# A nanobody at the surface of a lipocalin-like protein

An aspartate stands in a surface loop of a lipocalin-like domain-containing protein from Flavobacteriaceae, paired with a second aspartate and close to strands rich in aromatic and aliphatic side chains. This protein, possibly one domain of a longer chain, was the target for a nanobody. Both the complexes and the binding outcomes described here were computed, not measured.

Target: MKHILFLACILISVSAYSQTEKELIGKWHLIGFTTPEGNKKSIQEEFGTTEVYQIFYKDHVFVSTIGDEEYSGTWELKDNNKELEIETDDGPLRFHVVYADKKKRTISNGMLGTLEYVRAANE

Starting nanobody: EVQLQASGGGLVQAGGSLRLSCAASRSDFEYLTLGWYRQAPGKQRELVASINSNGRTKYPDSVKGRFAISRDNAENTVYLQMNSLKPEDTAVYYCNTRNFATPEFWGQGTQVTVSS

Predicted starting complex, target first:
């Protein structure tokens, strides 16, 4: 009696979109925020404004604005464009690319939650 | 859930000093921008000091030279030293954490009252 034991290494792969640099370059408006606990929140209430943007330049310059506050640094796509690294004065933060196309992108970080953007007018 | 607790407020005469502290239970504390904000009755909340992970500080003109923010990453604590206090500094003071991508997380406030 032959028992062929298949040791199936179950890779729980989290399927993720990859972000192209061409798609990422431009200006993005935050339209969705979900906390790390999974609670969807109002942008106005949580940020104190609806004017929340991320801007990605071709030369890898990054700018973020939250109302009148501005953050600047650099961006880089890593792990076959499945991860987005943004480095500011606060050091690097890495985000998993959950969804990306020409008009919409969703990123997540376990400490910060899930952020949904749409491409803004004027880039 | 992150908890931030501000303490050190109280009643002080004009020209006096207070030191506020805010402790956080976060493993990523050293990578965050930390801030102190205040809100007086009938006014909007305003920033009074911030310090990034590299130690760079920002202050509005109303407190520049009188207030000093500092951080102790080993104790997960941010401080606000307030000197030369004025009656217009009377407010509830809040600490927060923030970064370029997500909303601020806020502590409970501590009352500062400056008598003339």
């Amino acid at each position: 009696m032959k028992h062929i034991l298949f040791l199936a290494c179950i890779l729980i792969s989290v399927s993720a979109y990859s972000q192209t640099e061409k798609e990422l370059i431009g200006k993005w408006h935050l339209i969705g925020f979900t906390t790390p606990e999974g609670n969807k929140k109002s942008i106005q209430e949580e940020f104190g404004t609806t004017e929340v943007y991320q801007i990605f330049y071709k030369d890898h310059v990054f700018v973020s604005t939250i109302g009148d506050e501005e953050y600047s640094g650099t961006w880089e796509l890593k792990d076959n464009n499945k991860e987005l690294e943004i480095e500011t004065d606060d050091g690097p933060l890495r985000f998993h690319v959950v969804y990306a196309d020409k008009k919409k992108r969703t990123i997540s970080n376990g400490m910060l939650g899930t952020l949904e953007y749409v491409r803004a007018a004027n880039e | 859930e992150v908890q931030l607790q501000a303490s050190g407020g109280g009643l002080v005469q004009a020209g006096g000093s207070l030191r506020l502290s805010c402790a956080a239970s976060r493993s990523d504390f050293e990578y965050l921008t930390l801030g102190w904000y205040r809100q007086a009755p009938g006014k909007q909340r305003e920033l009074v000091a911030s310090i990034n992970s590299n130690g760079r500080t920002k202050y509005p003109d109303s407190v520049k030279g009188r207030f000093a923010i500092s951080r102790d990453n080993a104790e997960n604590t941010v401080y606000l030293q307030m000197n030369s206090l004025k009656p217009e500094d009377t407010a509830v003071y809040y600490c927060n954490t923030r970064n370029f991508a997500t909303p601020e997380f806020w502590g409970q406030g501590t009352q500062v009252t400056v008598s003339s």

Residues are numbered sequentially along each chain, without an antibody numbering scheme. Each mutant carried one change in the nanobody and was compared with the parent, the best design up to that point, replacing it only by ranking higher.

## The three CDR loops

The starting nanobody had no reliable placement on the target, so no contacts could be assigned to the residue replaced in the CDR3 change P103->L. The mutant ranked lower. It too lacked a settled pose, leaving no structural explanation.

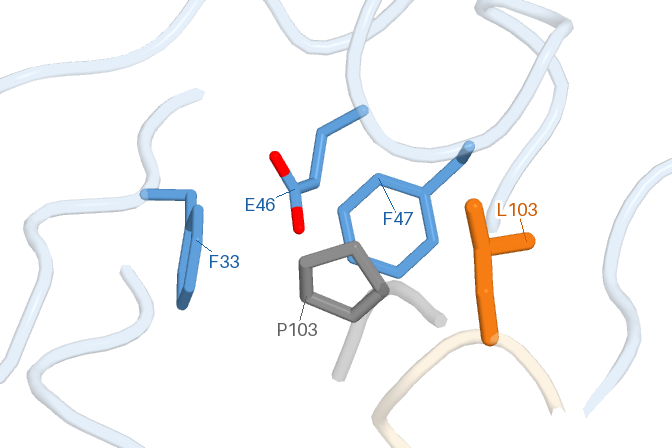
P103->L near target F33, E46 and F47, with the old side chain gray, the new one orange and target residues blue. Only one of the repeated predictions is pictured each time, with dashes for its possible hydrogen bonds; the text counts only contacts that most of the models share.

S53->D put a negative charge in CDR2, where the serine likewise had no known partners. Predicted affinity fell. The complex remained ill defined, and the cause was unclear.

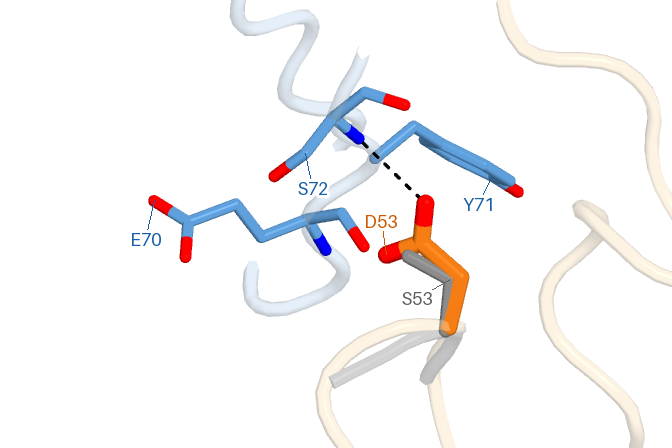
S53->D near target E70, Y71 and S72, with the old binder laid onto the new pose.

S53->H replaced the same unplaced serine with a larger, polar ring. The ranking was about the same, and the nanobody still found no definite position.

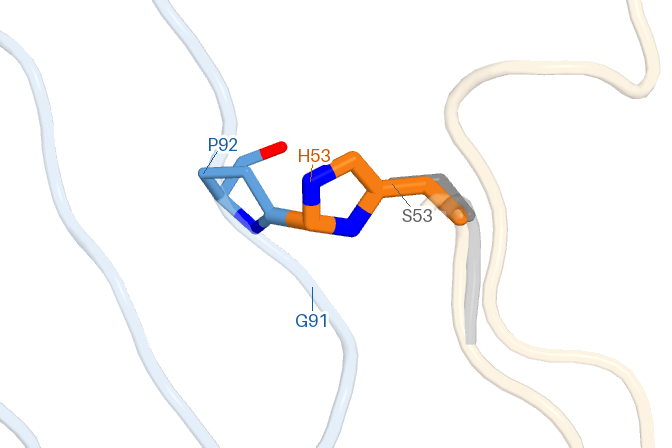
S53->H near target G91 and P92, with the old binder laid onto the new pose.

In CDR1, Y31->I exchanged a tyrosine without assignable contacts for a branched hydrocarbon. This mutant was predicted to bind more tightly and became the parent. A defined complex emerged, with I31 against target L93, M111 and L112. A compact, nonpolar side chain probably suited that greasy patch better than a long ring tipped with a hydroxyl.

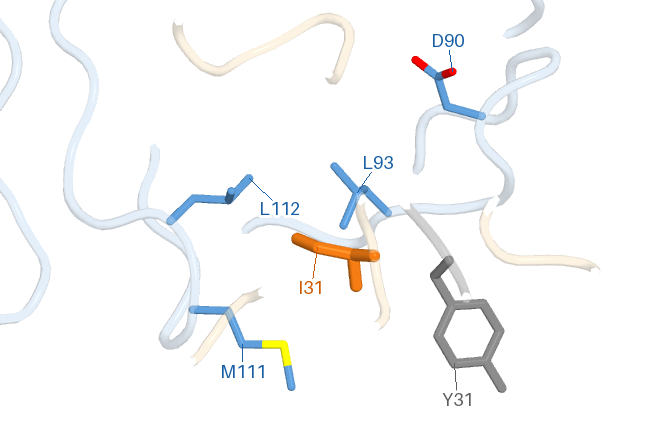
Y31->I beside target D90, L93, M111 and L112.

## CDR3 and the target's strands

F100->L altered a CDR3 residue nestled among target F62, S64, Y71, I86, T88, L93 and F95, its backbone hydrogen-bonded to S64 and D90. The result was a large predicted loss. The pose became unreliable, suggesting that leucine, though hydrophobic, could not fill a pocket suited to a flat ring.

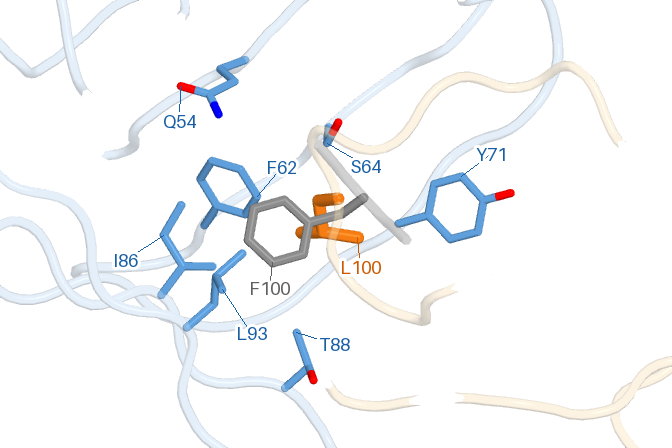
F100->L among target F62, S64, Y71, I86, T88 and L93.

Next door, A101->M lengthened a side chain that only grazed target F47, F95, L112 and L115. The change was predicted to improve binding and was kept. M101 rested against F95, L112 and L115, probably filling nonpolar space beyond alanine's reach. Two hydrogen bonds also appeared: one between the backbones of nanobody S53 and target D90, another from the backbone of nanobody N99 to target Y71.

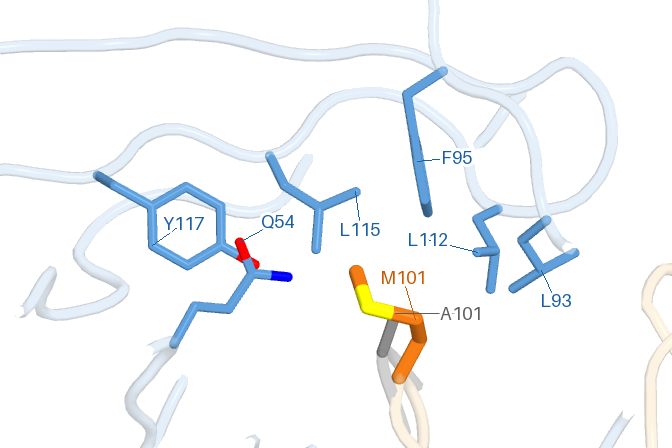
A101->M beside target L93, F95, L112 and L115.

## The rim of the site

D28->R reversed the charge of a CDR1 residue that lightly brushed target M111 and L112. Predicted affinity fell sharply. Arginine lay against both residues and formed a salt bridge with target E46, but the backbone bond between nanobody S53 and target D90 disappeared. Accommodating the long side chain may have shifted the nanobody, costing more than the new contacts returned.

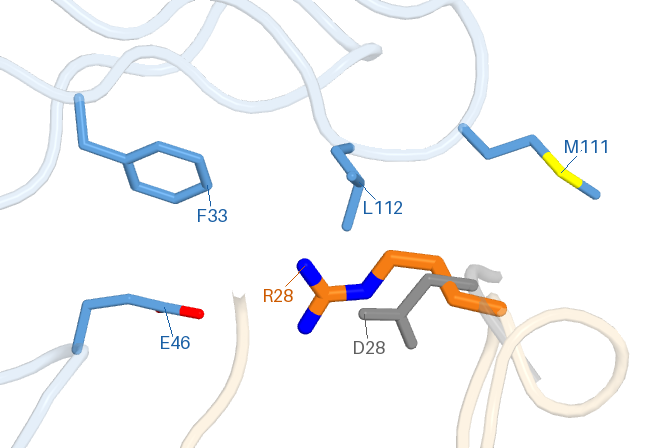
D28->R near target E46, M111 and L112.

In CDR2, R56->H shortened a residue in marginal contact with target D89. The ranking hardly moved, and the parent stayed. Histidine made no steady contact, so the arginine had apparently contributed little.

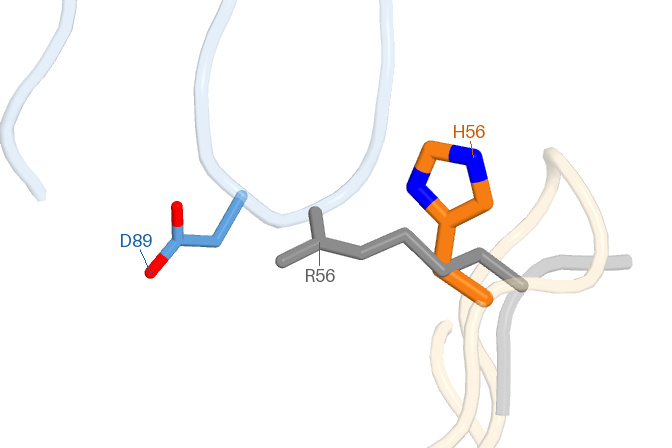
R56->H near target D89.

## Along CDR3 and CDR1

N99->M changed a CDR3 residue whose backbone was hydrogen-bonded to target Y71. The mutant was predicted to bind far more weakly and had no dependable pose. Methionine has the same backbone groups, so that bond did not explain the result. Asparagine may have helped shape the loop carrying F100.

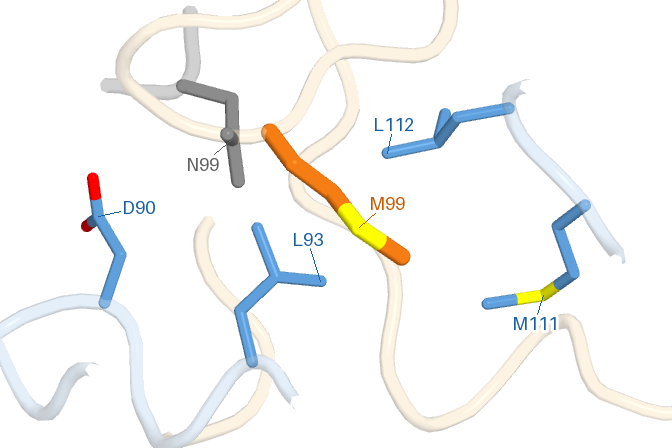
N99->M near target D90, L93, M111 and L112.

I31->Y restored the original tyrosine, with M101 now present, in place of an isoleucine lying against target L93 and L112. It ranked much lower. The defined complex was lost, indicating that M101 could not compensate and again suggesting that tyrosine fitted this patch poorly.

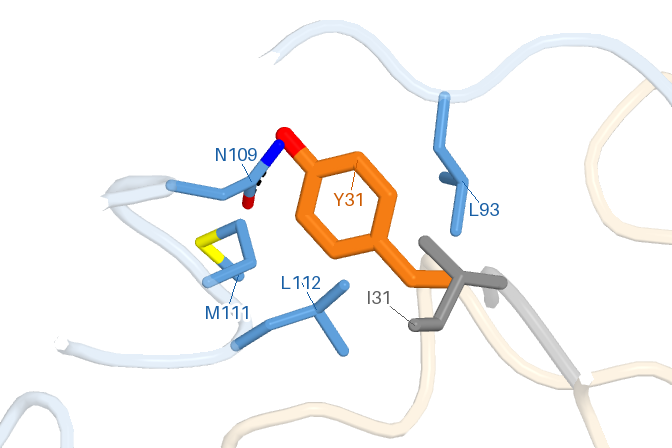
I31->Y near target L93, N109, M111 and L112.

E104->P removed a CDR3 negative charge that sat close to the like charge of target E69. A large predicted loss followed, and the nanobody no longer docked convincingly. Proline restricts the backbone and lacks an amide hydrogen, which may have outweighed any relief from repulsion.

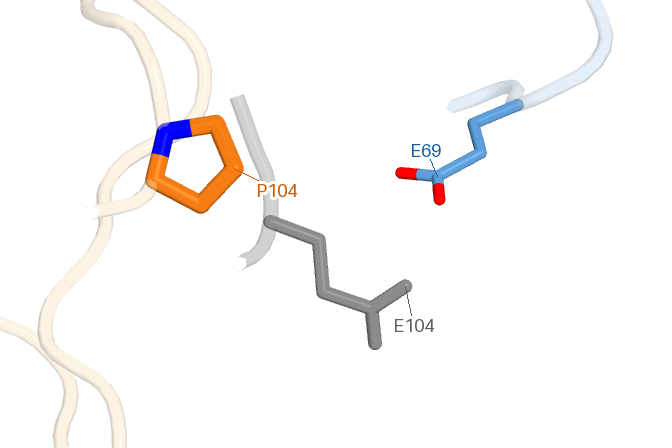
E104->P near target E69.

P103->I replaced the CDR3 proline, which in this parent leaned on target F47. The change was predicted to impair binding severely. No clear pose survived; a bulky side chain branching next to the backbone may have been hard to fit here.

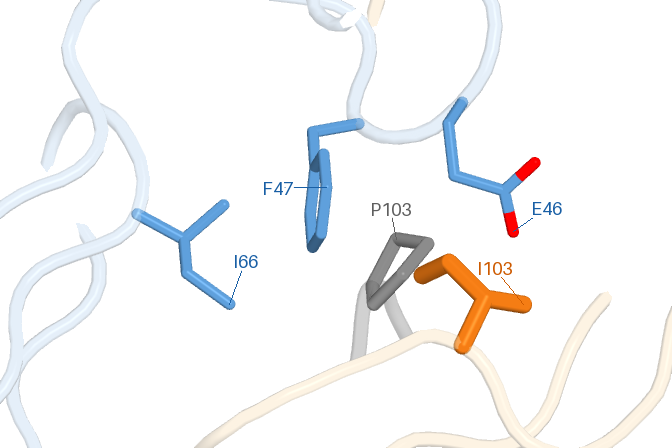
P103->I near target E46, F47 and I66.

Back in CDR1, D28->N neutralized the aspartate at the fringe of target M111 and L112. Predicted binding was essentially unchanged, and the change was not kept. Asparagine made the same faint contacts, suggesting that the trouble with arginine had come from its size or positive charge rather than from losing the acid.

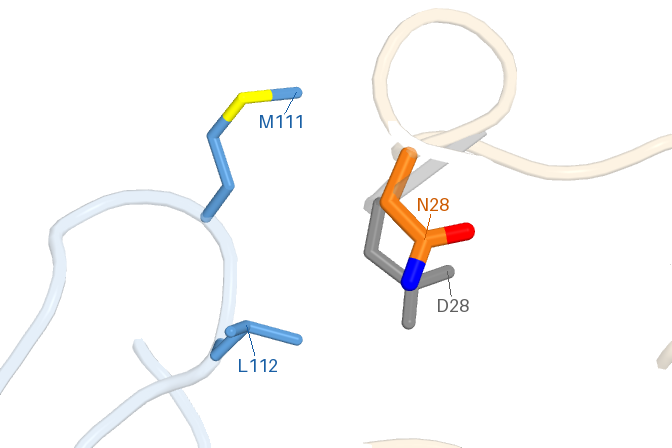
D28->N near target M111 and L112.

P103->L was tried again, now with the proline seated against target F47. The mutant ranked lower. Leucine touched both E46 and F47 of the target, while the bond from nanobody N99 to target Y71 vanished. As with isoleucine, extra bulk seemed unwelcome, even though it added contact.

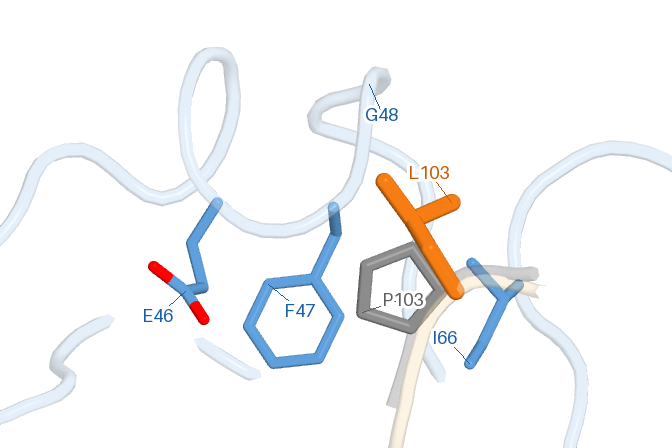
P103->L near target E46, F47, G48 and I66.

P103->G removed the side chain resting on target F47 altogether. Predicted affinity rose, and this mutant became the parent. Glycine only skimmed target I66, E69 and Y71, and the N99 bond to target Y71 was lost here too, so the contacts did not account for the gain. A smaller, more flexible residue may have let CDR3 settle more comfortably.

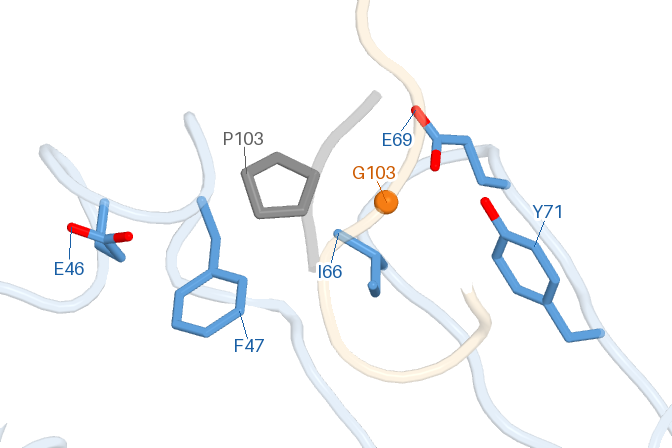
P103->G near target F47, I66, E69 and Y71.

## The acidic loop and the hydrophobic surface

K58->Y replaced a CDR2 lysine that formed a salt bridge with target D89. The mutant ranked about level with the parent, which was retained. Tyrosine found no lasting partner, while nanobody I31 gained contact with target M111. The salt bridge appeared dispensable, as ion pairs exposed to water often are.

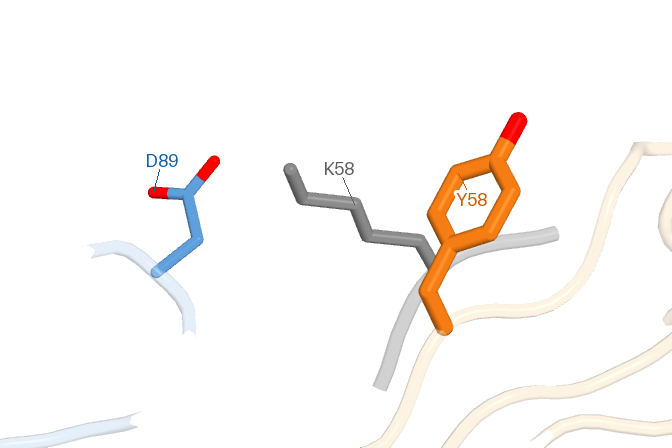
K58->Y near target D89.

I31->T put a smaller, polar residue in place of the CDR1 isoleucine touching target L93 and L112. This was predicted to impair binding greatly. Threonine met L93 and M111 but no longer L112. Its branched shape was evidently not enough: the patch seemed to favor a fully nonpolar side chain of isoleucine's reach.

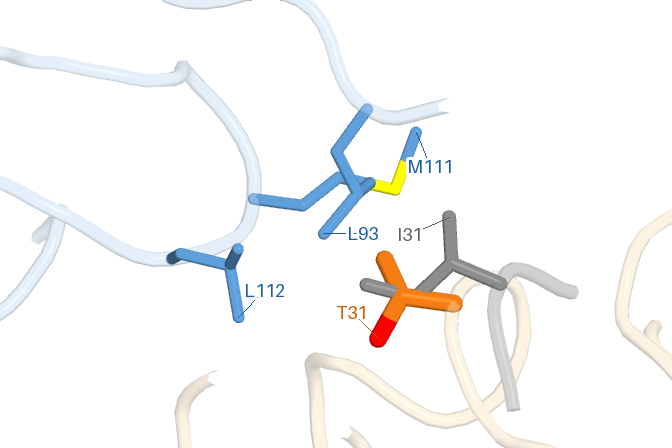
I31->T beside target L93, M111 and L112.

F100->T took the CDR3 ring out of its pocket of target F62, S64, Y71, I86, T88, L93 and F95. The mutant was predicted to bind much more weakly. Threonine kept the backbone bonds to target S64 and D90 but nestled against only Y71 and T88. Nanobody I31 picked up target M111, nanobody M101 traded target L115 for L93, and nanobody S53 lost its backbone bond to target D90. As with leucine, an underfilled pocket was the likely cause.

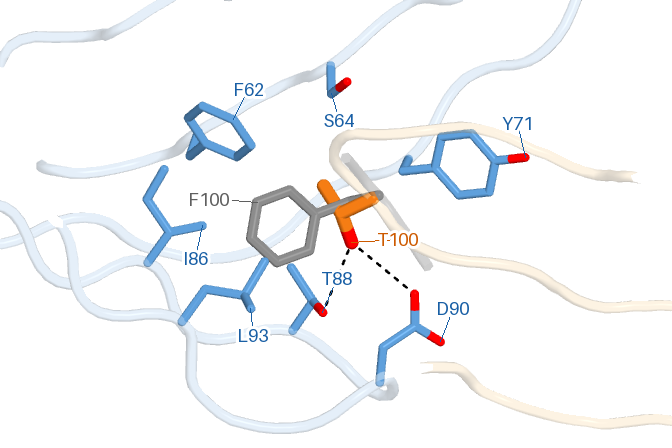
F100->T among target F62, S64, Y71, I86, T88, D90 and L93.

## The whole interface

The best design carried Y31->I, A101->M and P103->G. It ranked far higher than the starting nanobody, although its modeled interface was only moderately certain.

Final nanobody: EVQLQASGGGLVQAGGSLRLSCAASRSDFEILTLGWYRQAPGKQRELVASINSNGRTKYPDSVKGRFAISRDNAENTVYLQMNSLKPEDTAVYYCNTRNFMTGEFWGQGTQVTVSS

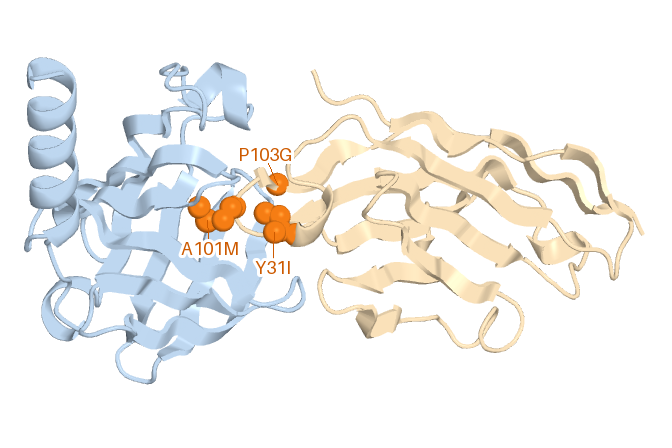
The final complex, with the target pale blue, the binder pale orange and the side chains that differ from the start as orange spheres.

The predictions favored a hydrophobic core built from three nanobody positions. Position 100 called for phenylalanine, rather than leucine or threonine, in the pocket lined by target F62, Y71, I86, L93 and F95. Position 101 favored methionine's long, nonpolar reach toward target F95, L112 and L115. Position 31 favored isoleucine over tyrosine or threonine against target L93 and L112.

Target D90 was the polar center of the final model, forming hydrogen bonds with nanobody T33, S53 and the F100 backbone and a salt bridge with R98, although T33 and R98 were never varied. Nanobody R56 and K58 paired with target D89, yet each had been replaced singly with little predicted effect.

Around this core, the predictions favored glycine at nanobody position 103, asparagine at 99 and aspartate or asparagine at 28. They argued against bulky aliphatic residues at 103, methionine at 99, proline at 104 and arginine at 28. Filling the target's nonpolar surface with side chains of suitable shape appeared to matter more than adding contacts at its rim.